Q: What chemical problem does this site on a DUF4278 domain-containing protein from Nostocaceae pose?

A: Its strands and loops mix oily, polar and charged side chains. A binder must cover nonpolar surface while compensating any polar groups it strips of water. All structures and binding effects here are computed, not measured, and may be mistaken.

Q: The target sequence is: METNLIKVYDATLLSSSKVYQINGTLCRYLGDAGSIQHPQYLFLPLPNQRKKASFPLNRNKLMTRCYEVEGMVYQKPVIQDNSQQLQLF

The starting antibody Fv is: VH: QVQLVQSGAEVKKPGASVKVSCKASGYNIAIYGTNWMRQAPGQGLEWMGWISLKNSKLTYADKFQGRVTFTLDTSISTAYMELSRLRSDDTAVYYCARSPPTHDFGFFDYWGQGTLVTVSS VL: DVVMTQSPLSLPVTLGQPASISCRSSQSLDTLDGVIQLHWYLQKPGQSPQLLIYLVSVRASGVPDRFSGSGSGTDFTLKISRVEAEDVGVYYCMQATYSQYTFGQGTKLEIK

Structure prediction before any mutation:
Amino acid sequence: METNLIKVYDATLLSSSKVYQINGTLCRYLGDAGSIQHPQYLFLPLPNQRKKASFPLNRNKLMTRCYEVEGMVYQKPVIQDNSQQLQLF
Amino acid sequence: QVQLVQSGAEVKKPGASVKVSCKASGYNIAIYGTNWMRQAPGQGLEWMGWISLKNSKLTYADKFQGRVTFTLDTSISTAYMELSRLRSDDTAVYYCARSPPTHDFGFFDYWGQGTLVTVSS
Amino acid sequence: DVVMTQSPLSLPVTLGQPASISCRSSQSLDTLDGVIQLHWYLQKPGQSPQLLIYLVSVRASGVPDRFSGSGSGTDFTLKISRVEAEDVGVYYCMQATYSQYTFGQGTKLEIK
């Protein structure tokens, strides 16, 4: 099966359940920040990538550098941290 | 432009309540989270909790549980924080701040100007 | 609650020199999904706090690139490559990995 890249042309198409390729790095989408005029679209490289730190794209970079990897789904790890401390009442 | 404008300074007696308003413009308070902080004179920042309609979340910091209430009035784009049974160590500047719509993120990119609440006998 | 400990609490710096502020958490801020919610704020004299760096290393909009953040686990650092007069104020780290958000006690940066 060949991997198809689908250009992201609108921020409303971004999903936390999809995988994106940005400048050769596979990433997941975390959400947006900033302002309407100066948005920051936030991405985190997948664990097996050379880049490790989260990074923003502005609107122009989103439109030119971000591609959805068709058919690839990001699934959040199911194992929870056992350090919960919610013992009130 | 994104802006949060808070109500004016208040002077209260111990045992009273105070309600601070935070009017938002340039964004939808039903989508973004609203967080409340305070800062006693000469002291550091203290998180009081947050409210988000989009995420169906209402969390109070443990220290304020039972004395603080957060509400929203989306028709006038205004958030409220009410603190009851005031005591002198509640004297502080109170801040509202917004957080992103994604419930995973707890960073505050825009802050109100602060509201001084003075509690004195 | 997670205790956030900053050092130093007072940081006098000569203009144009680097500065470094440490923030240590009493519990790891790492998560299985790789998101670390460690954020930095600057409160300039007489002003509300402003977001400086979020998610450890992402600069907020309009923040100059002489500011950088790094760290993982329990140890985090804010660096300023060359301090300018406008950098004066109190720097706070904050964690939001756990449901009870907590601030560090603050680091006051002053020009010598």

HC and LC mark its heavy and light chains, each numbered sequentially. Could LC Val35Gln, in CDR-L1, cost the binder some grip?

A: The starting design has no reliable pose, so its contacts are unknown. Yes, the predicted grip loosens, with no structural explanation available.

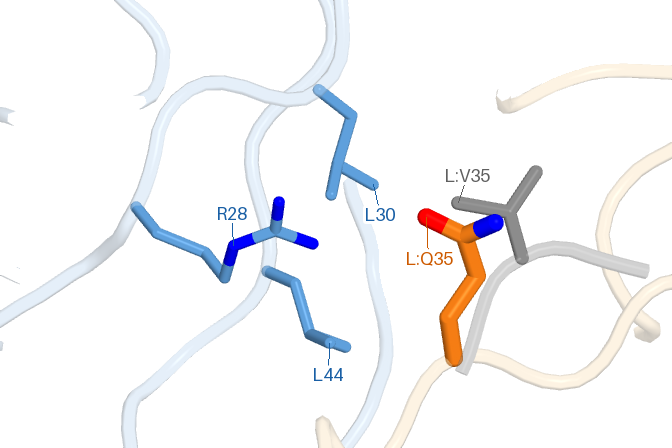
LC Val35Gln is shown with the old side chain gray, the new one orange, and target Arg28, Leu30 and Leu44 blue. Each close-up shows one of several predicted models, with close polar atoms joined by dashes; the text follows the consensus of the predictions, so the two can differ.

Q: Is the mutant with HC Phe107Gln in CDR-H3, plus LC Asp33Val and Val35Lys in CDR-L1, predicted to be the better binder?

A: No, predicted worse. Its placement is uncertain too, and no single change can be blamed.

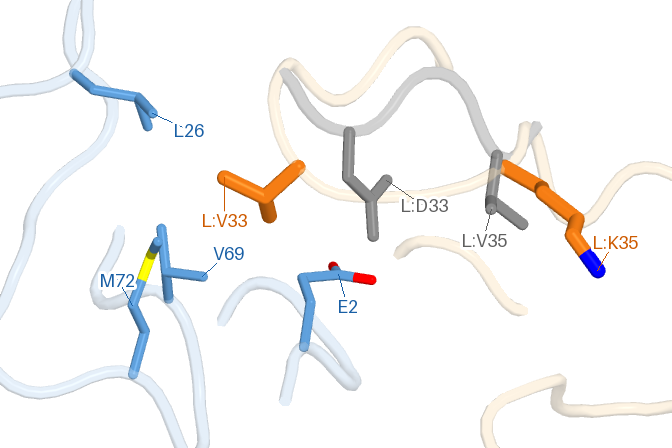
LC Asp33Val and Val35Lys appear with target Glu2, Leu26, Val69 and Met72, the old binder overlaid on the new pose.

Q: Are HC Gly26Ala in CDR-H1, LC Asp33Arg and the framework change LC Tyr54Arg likely to make it stickier?

A: No, likely less sticky, and there are no dependable contacts to say why.

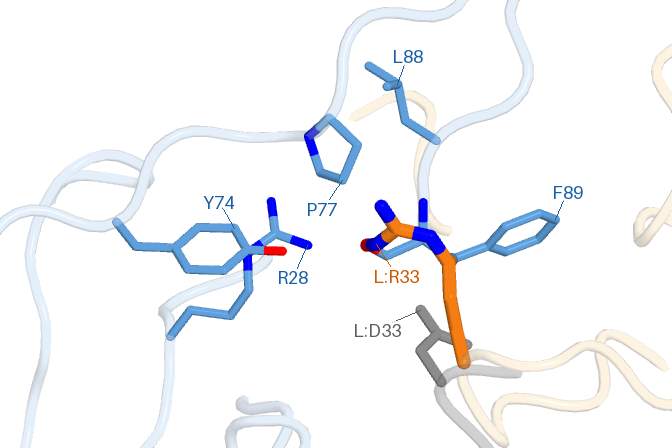
LC Asp33Arg appears with target Arg28, Tyr74 and Pro77, the old binder overlaid on the new pose.

Q: Does LC Asp33Ile alone compromise binding?

A: Yes, predicted binding suffers. The pose is unresolved, but this isolated change suggests the position prefers a small acid to a branched hydrocarbon.

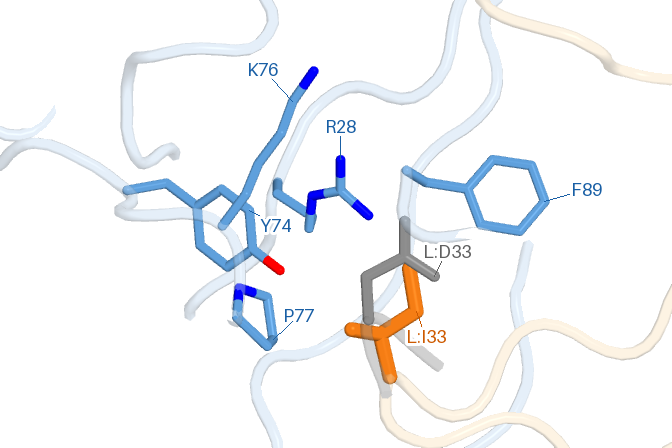
LC Asp33Ile is shown with target Arg28, Lys76 and Pro77.

Q: What happens if we go with LC Ser99Trp, in CDR-L3?

A: Predicted binding is roughly unchanged, and the large ring brings no settled pose. The starting design remains the current lead.

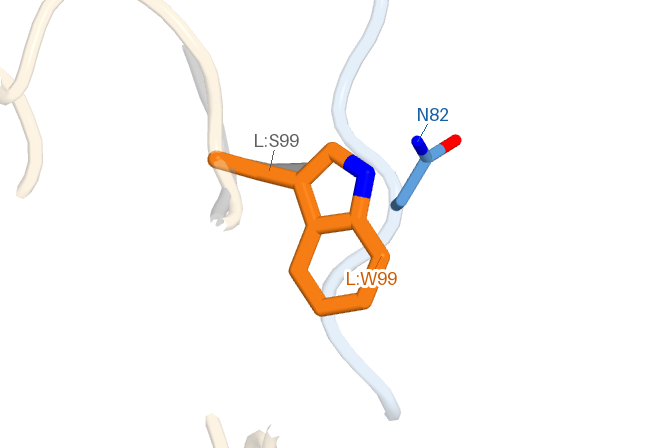
LC Ser99Trp appears with target Asn82, the old binder overlaid on the new pose.

Q: Could HC Leu58Glu in CDR-H2, with HC Thr102Ser, His103Pro and Phe105Leu in CDR-H3, cost some grip?

A: No, the predicted grip tightens, and this becomes the current lead. A credible pose emerges: HC Leu105 rests against target Leu30, HC Ser102 grazes that same residue, and HC Pro103 brushes target Gln85. HC Glu58 makes no lasting contact. A reshaped CDR-H3 may fit the target's strand better, though the four changes cannot be separated.

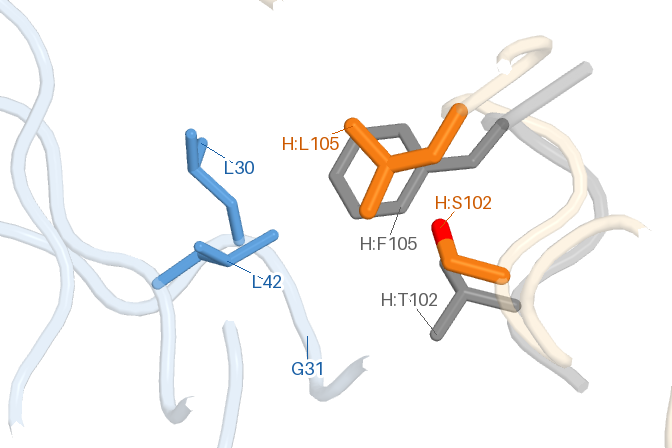
HC Phe105Leu and Thr102Ser are shown with target Leu30, Gly31 and Leu42.

Q: LC Tyr54 now hydrogen-bonds to target Gln40 and lies against Leu42, while LC Leu55, in CDR-L2, meets target Ser54. LC Gly34 and Thr97 graze target Leu44 and Gln85, respectively. Is the mutant with LC Gly34Val, Tyr54His, Leu55Ser and Thr97Asn predicted to be better?

A: No, predicted worse, and the pose becomes uncertain. Smaller, more polar residues at LC 54 and 55 may sacrifice useful packing.

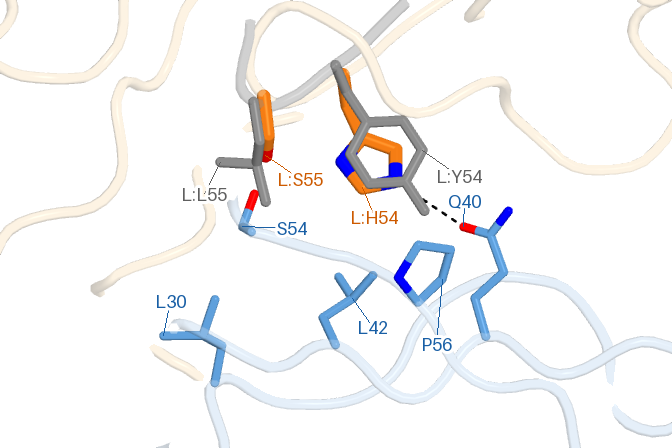
LC Tyr54His and Leu55Ser are shown with target Gln40, Leu42 and Ser54.

Q: LC Asp33 forms a salt bridge and a backbone hydrogen bond with target Arg28, nestling against it and Pro77. HC Leu105 covers target Leu30, and LC Gln37 skims target Gln85. Are HC Leu105Trp, LC Asp33Phe and LC Gln37Thr likely to make the binder stickier?

A: No, likely far less sticky, with no trustworthy pose. Phenylalanine cannot keep the charge pair, and tryptophan may crowd target Leu30. Either could contribute.

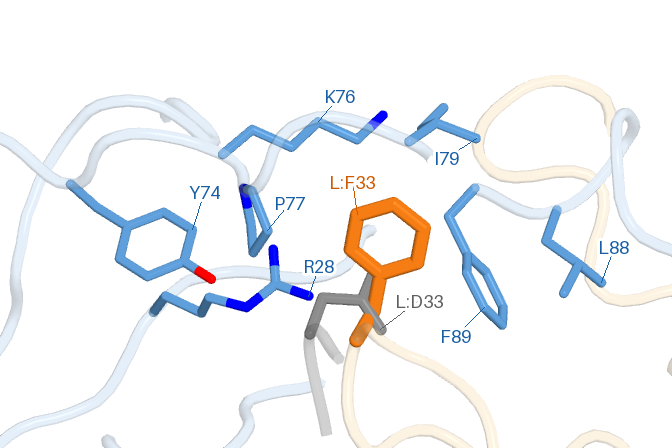
LC Asp33Phe is shown with target Arg28, Tyr74, Lys76 and Pro77.

Q: HC Tyr32, in CDR-H1, hydrogen-bonds to target Asp32. LC Leu55 meets target Ser54, and LC Tyr98, in CDR-L3, brushes target Gln85. Do HC Tyr32Arg, LC Leu55Asn and LC Tyr98Asn compromise binding relative to the current lead?

A: Yes, they are predicted to. The new contacts are unclear, but replacing two rings and a leucine with strongly polar groups plausibly weakens packing.

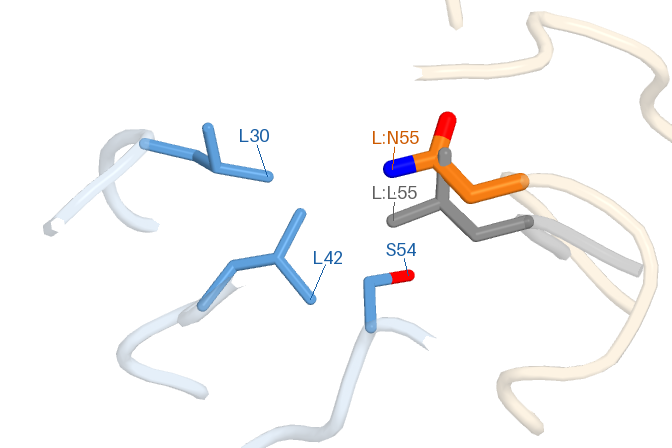
LC Leu55Asn is shown with target Leu30, Leu42 and Ser54.

Q: HC Arg98, in CDR-H3, hydrogen-bonds to the backbone of target Gly34. LC Leu32 lies against target Pro77, LC Gly34 grazes target Leu44, and LC Tyr54 engages target Gln40 and Leu42. What happens with HC Arg98Lys plus LC Leu32Ile, Gly34Ile and Tyr54Phe?

A: Predicted binding is roughly unchanged, so the current lead stays. The pose shifts: HC Lys98 and LC Ile32 lack stable contacts, while LC Ile34 skims target Arg28. LC Phe54 meets target Ala33, Gln40 and Leu42, LC Val35 reaches target Leu30, and LC Arg59 gains a backbone hydrogen bond with target Gln40. Gains seem to offset losses.

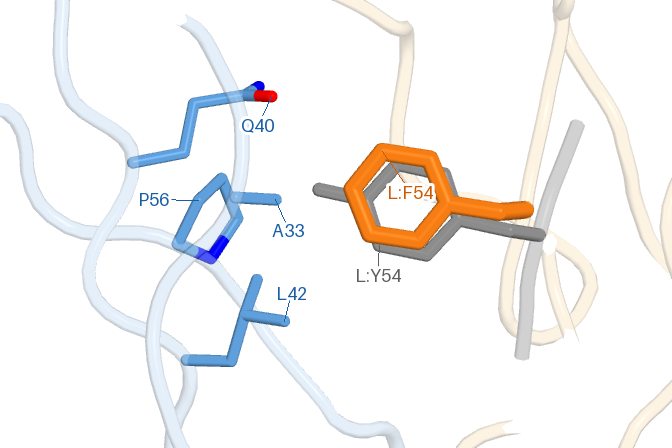
LC Tyr54Phe is shown with target Ala33, Gln40, Leu42 and Pro56.

Q: HC Asp104 forms a salt bridge with target Lys76, as LC Asp33 does with target Arg28. HC Pro101 and LC Tyr98 lightly touch target Asp32 and Gln85, respectively. Could HC Pro101Glu and Asp104Pro, with LC Asp33Arg and Tyr98Phe, cost some grip?

A: Yes, the modelled grip loosens greatly, and no clear pose remains. Removing both acids and adding a positive charge near basic target residues is a likely cause, though moving a proline could also distort CDR-H3.

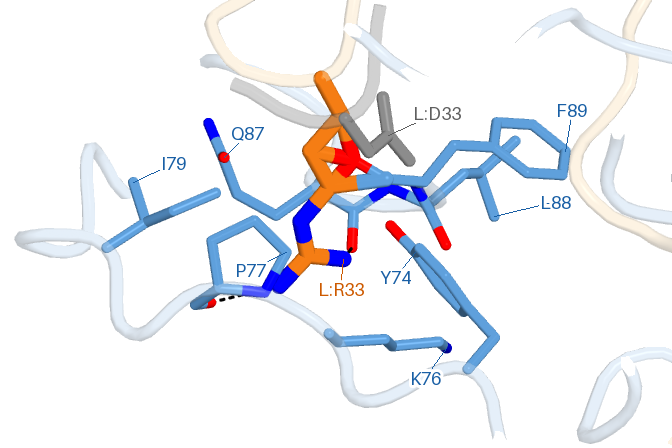
LC Asp33Arg is shown with target Tyr74, Lys76, Pro77 and Ile79.

Q: HC Arg98 bonds to target Gly34, HC Ser102 grazes target Leu30, and LC Ser57, in CDR-L2, skims target Ala53 and Ser54. Is the mutant with HC Arg98Asn, HC Ser102Arg and LC Ser57Glu predicted to be better?

A: No, predicted far worse, and it cannot be placed reliably. Arginine may be too bulky at HC 102, but that change is not isolated.

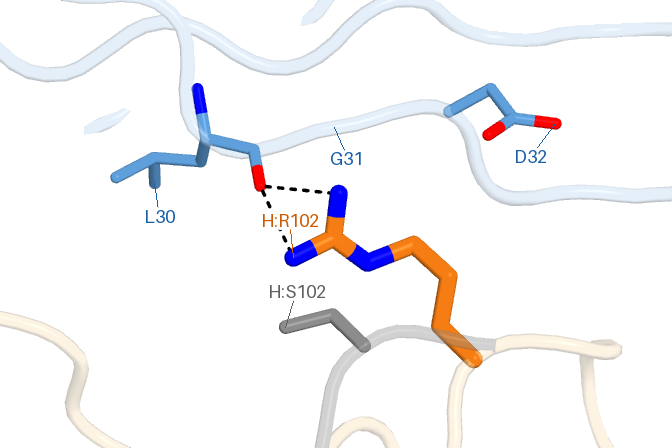
HC Ser102Arg is shown with target Leu30, Gly31 and Asp32.

Q: LC Tyr54 has that hydrogen bond to target Gln40 and contact with Leu42. Is LC Tyr54Leu alone likely to make the binder stickier?

A: Yes, likely stickier, and it becomes the current lead. Leucine keeps the contact with target Leu42, LC Arg59 and Ser61 gain backbone hydrogen bonds with target Gln40, and LC Leu32 reaches target Leu88. A more compact hydrophobic residue may let CDR-L2 settle closer, making the tyrosine's hydrogen bond dispensable.

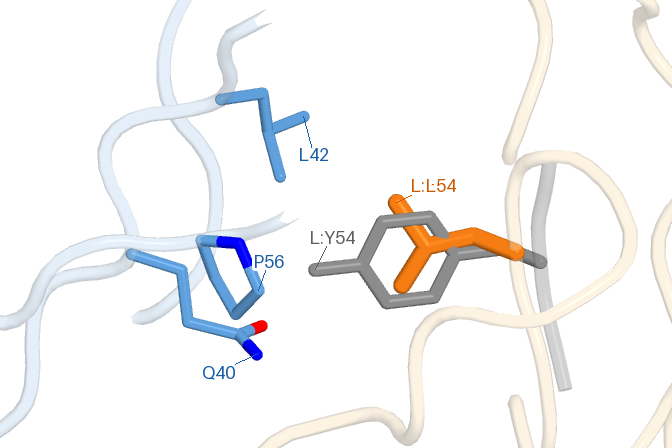
LC Tyr54Leu is shown with target Gln40, Leu42 and Pro56.

Q: LC Val58, in CDR-L2, sits against target Ser54 and Pro56. Does LC Val58Ile compromise binding?

A: No, it is predicted to match the current lead, which stays. The extra carbon adds contacts with target Leu42 and Phe55, but LC Leu32, Leu55 and Tyr98 lose their packing against target Leu88, Ser54 and Leu86, respectively. The trade appears even.

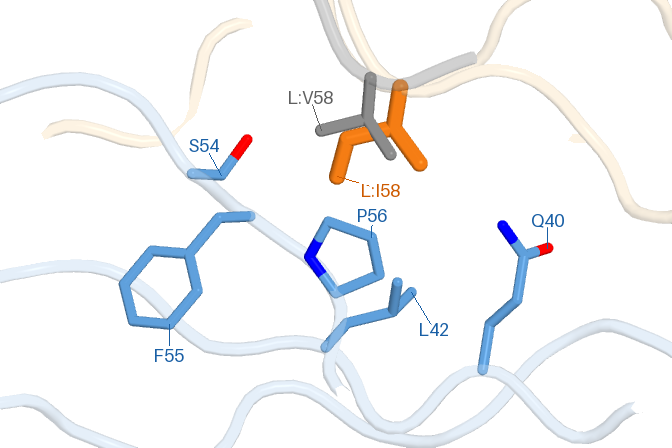
LC Val58Ile is shown with target Leu42, Ser54, Phe55 and Pro56.

Q: LC Asp33 pairs with target Arg28, LC Gly34 grazes target Leu44, LC Leu54 covers target Leu42, and LC Ser61 bonds to target Gln40. What happens with LC Asp33Ser, Gly34Ala, Leu54Val and Ser61Thr?

A: Predicted binding gets much weaker. LC Ser33 keeps only glancing contacts, LC Ala34 still grazes target Leu44, LC Val54 has no steady partner, and LC Thr61 lacks the hydrogen bond. LC Leu32 trades target Leu88 for Ile79, and LC Val35 and Gln37 reach target Phe89. That apparently cannot replace the lost salt bridge, hydrogen bonds and packing.

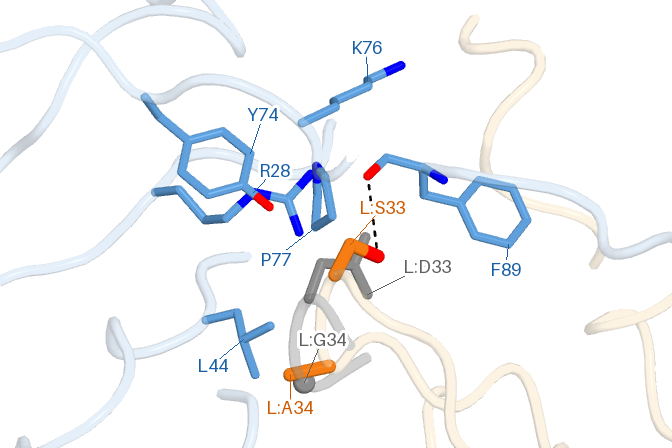
LC Asp33Ser and Gly34Ala are shown with target Arg28, Leu44, Pro77 and Phe89.

Q: HC Gly106 in CDR-H3 and LC Thr97 in CDR-L3 have no stable target contacts in the current lead, while LC Val58 meets target Ser54 and Pro56. Could HC Gly106Lys with LC Val58Ile and Thr97Ser cost some grip?

A: No, the predicted grip tightens greatly, and all three are kept. LC Ile58 adds target Phe55, LC Ser97 brushes target Gln87, and HC Lys106 has no steady partner on the target. Nearby, HC Ser102 gains a hydrogen bond to the backbone of target Leu30, and HC Asp104 now lies against that leucine and forms a salt bridge with target Arg28. LC Leu32 loses target Leu88, and LC Ser61 loses its bond to target Gln40.

Since LC Val58Ile alone is neutral, the gain probably needs one or both of the other changes, perhaps acting indirectly by repositioning CDR-H3.

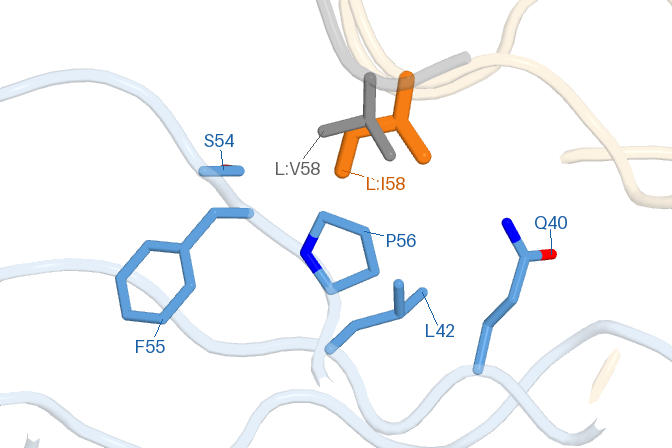
LC Val58Ile is shown with target Ser54, Phe55 and Pro56.

Q: Which design comes out best overall?

A: That last mutant, which has a confidently modelled interface and is predicted to bind far better than the start. It carries HC Leu58Glu, Thr102Ser, His103Pro, Phe105Leu and Gly106Lys, with LC Tyr54Leu, Val58Ile and Thr97Ser.

Its sequence is: VH: QVQLVQSGAEVKKPGASVKVSCKASGYNIAIYGTNWMRQAPGQGLEWMGWISLKNSKETYADKFQGRVTFTLDTSISTAYMELSRLRSDDTAVYYCARSPPSPDLKFFDYWGQGTLVTVSS VL: DVVMTQSPLSLPVTLGQPASISCRSSQSLDTLDGVIQLHWYLQKPGQSPQLLILLVSIRASGVPDRFSGSGSGTDFTLKISRVEAEDVGVYYCMQASYSQYTFGQGTKLEIK

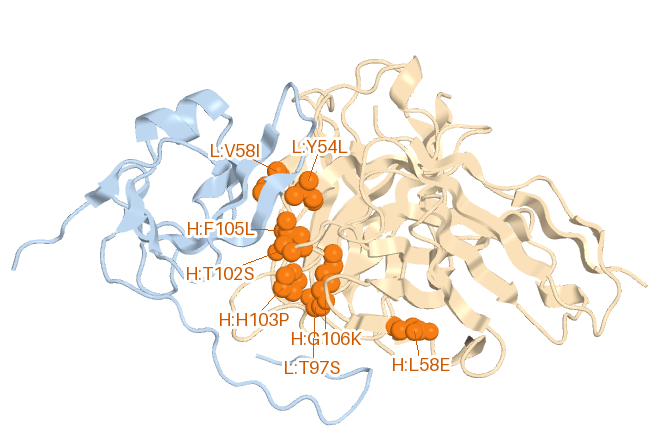
The whole final complex shows the target in pale blue and the binder in pale orange, with side chains that differ from the start as orange spheres.

Q: What does this target want from a binder?

A: The predictions favor acids at LC 33 and HC 104, both pairing with target Arg28 and the latter also with Lys76. They favor hydrophobic cover across target Leu30, Ala33 and Leu42, supplied by HC Leu105, HC Phe107 and LC Leu54, where leucine outperforms tyrosine. Small, polar HC Ser102 bonds to the backbone of target Leu30, and LC Arg59 makes a backbone hydrogen bond with target Gln40.

Around these, aliphatic LC Leu55 and Ile58 cover target Ser54 through Pro56, with valine comparable at LC 58. LC Leu32 meets target Pro77 and Ile79, and aromatic LC Tyr98 meets target Gln85 and Leu86.

The predictions argue most consistently against replacing LC Asp33, and also disfavor glutamine at LC 35. More tentatively, since these changes come in groups, they discourage losing HC Asp104, bulky residues at HC 102 or 105, histidine or valine at LC 54, and polar residues at LC 55.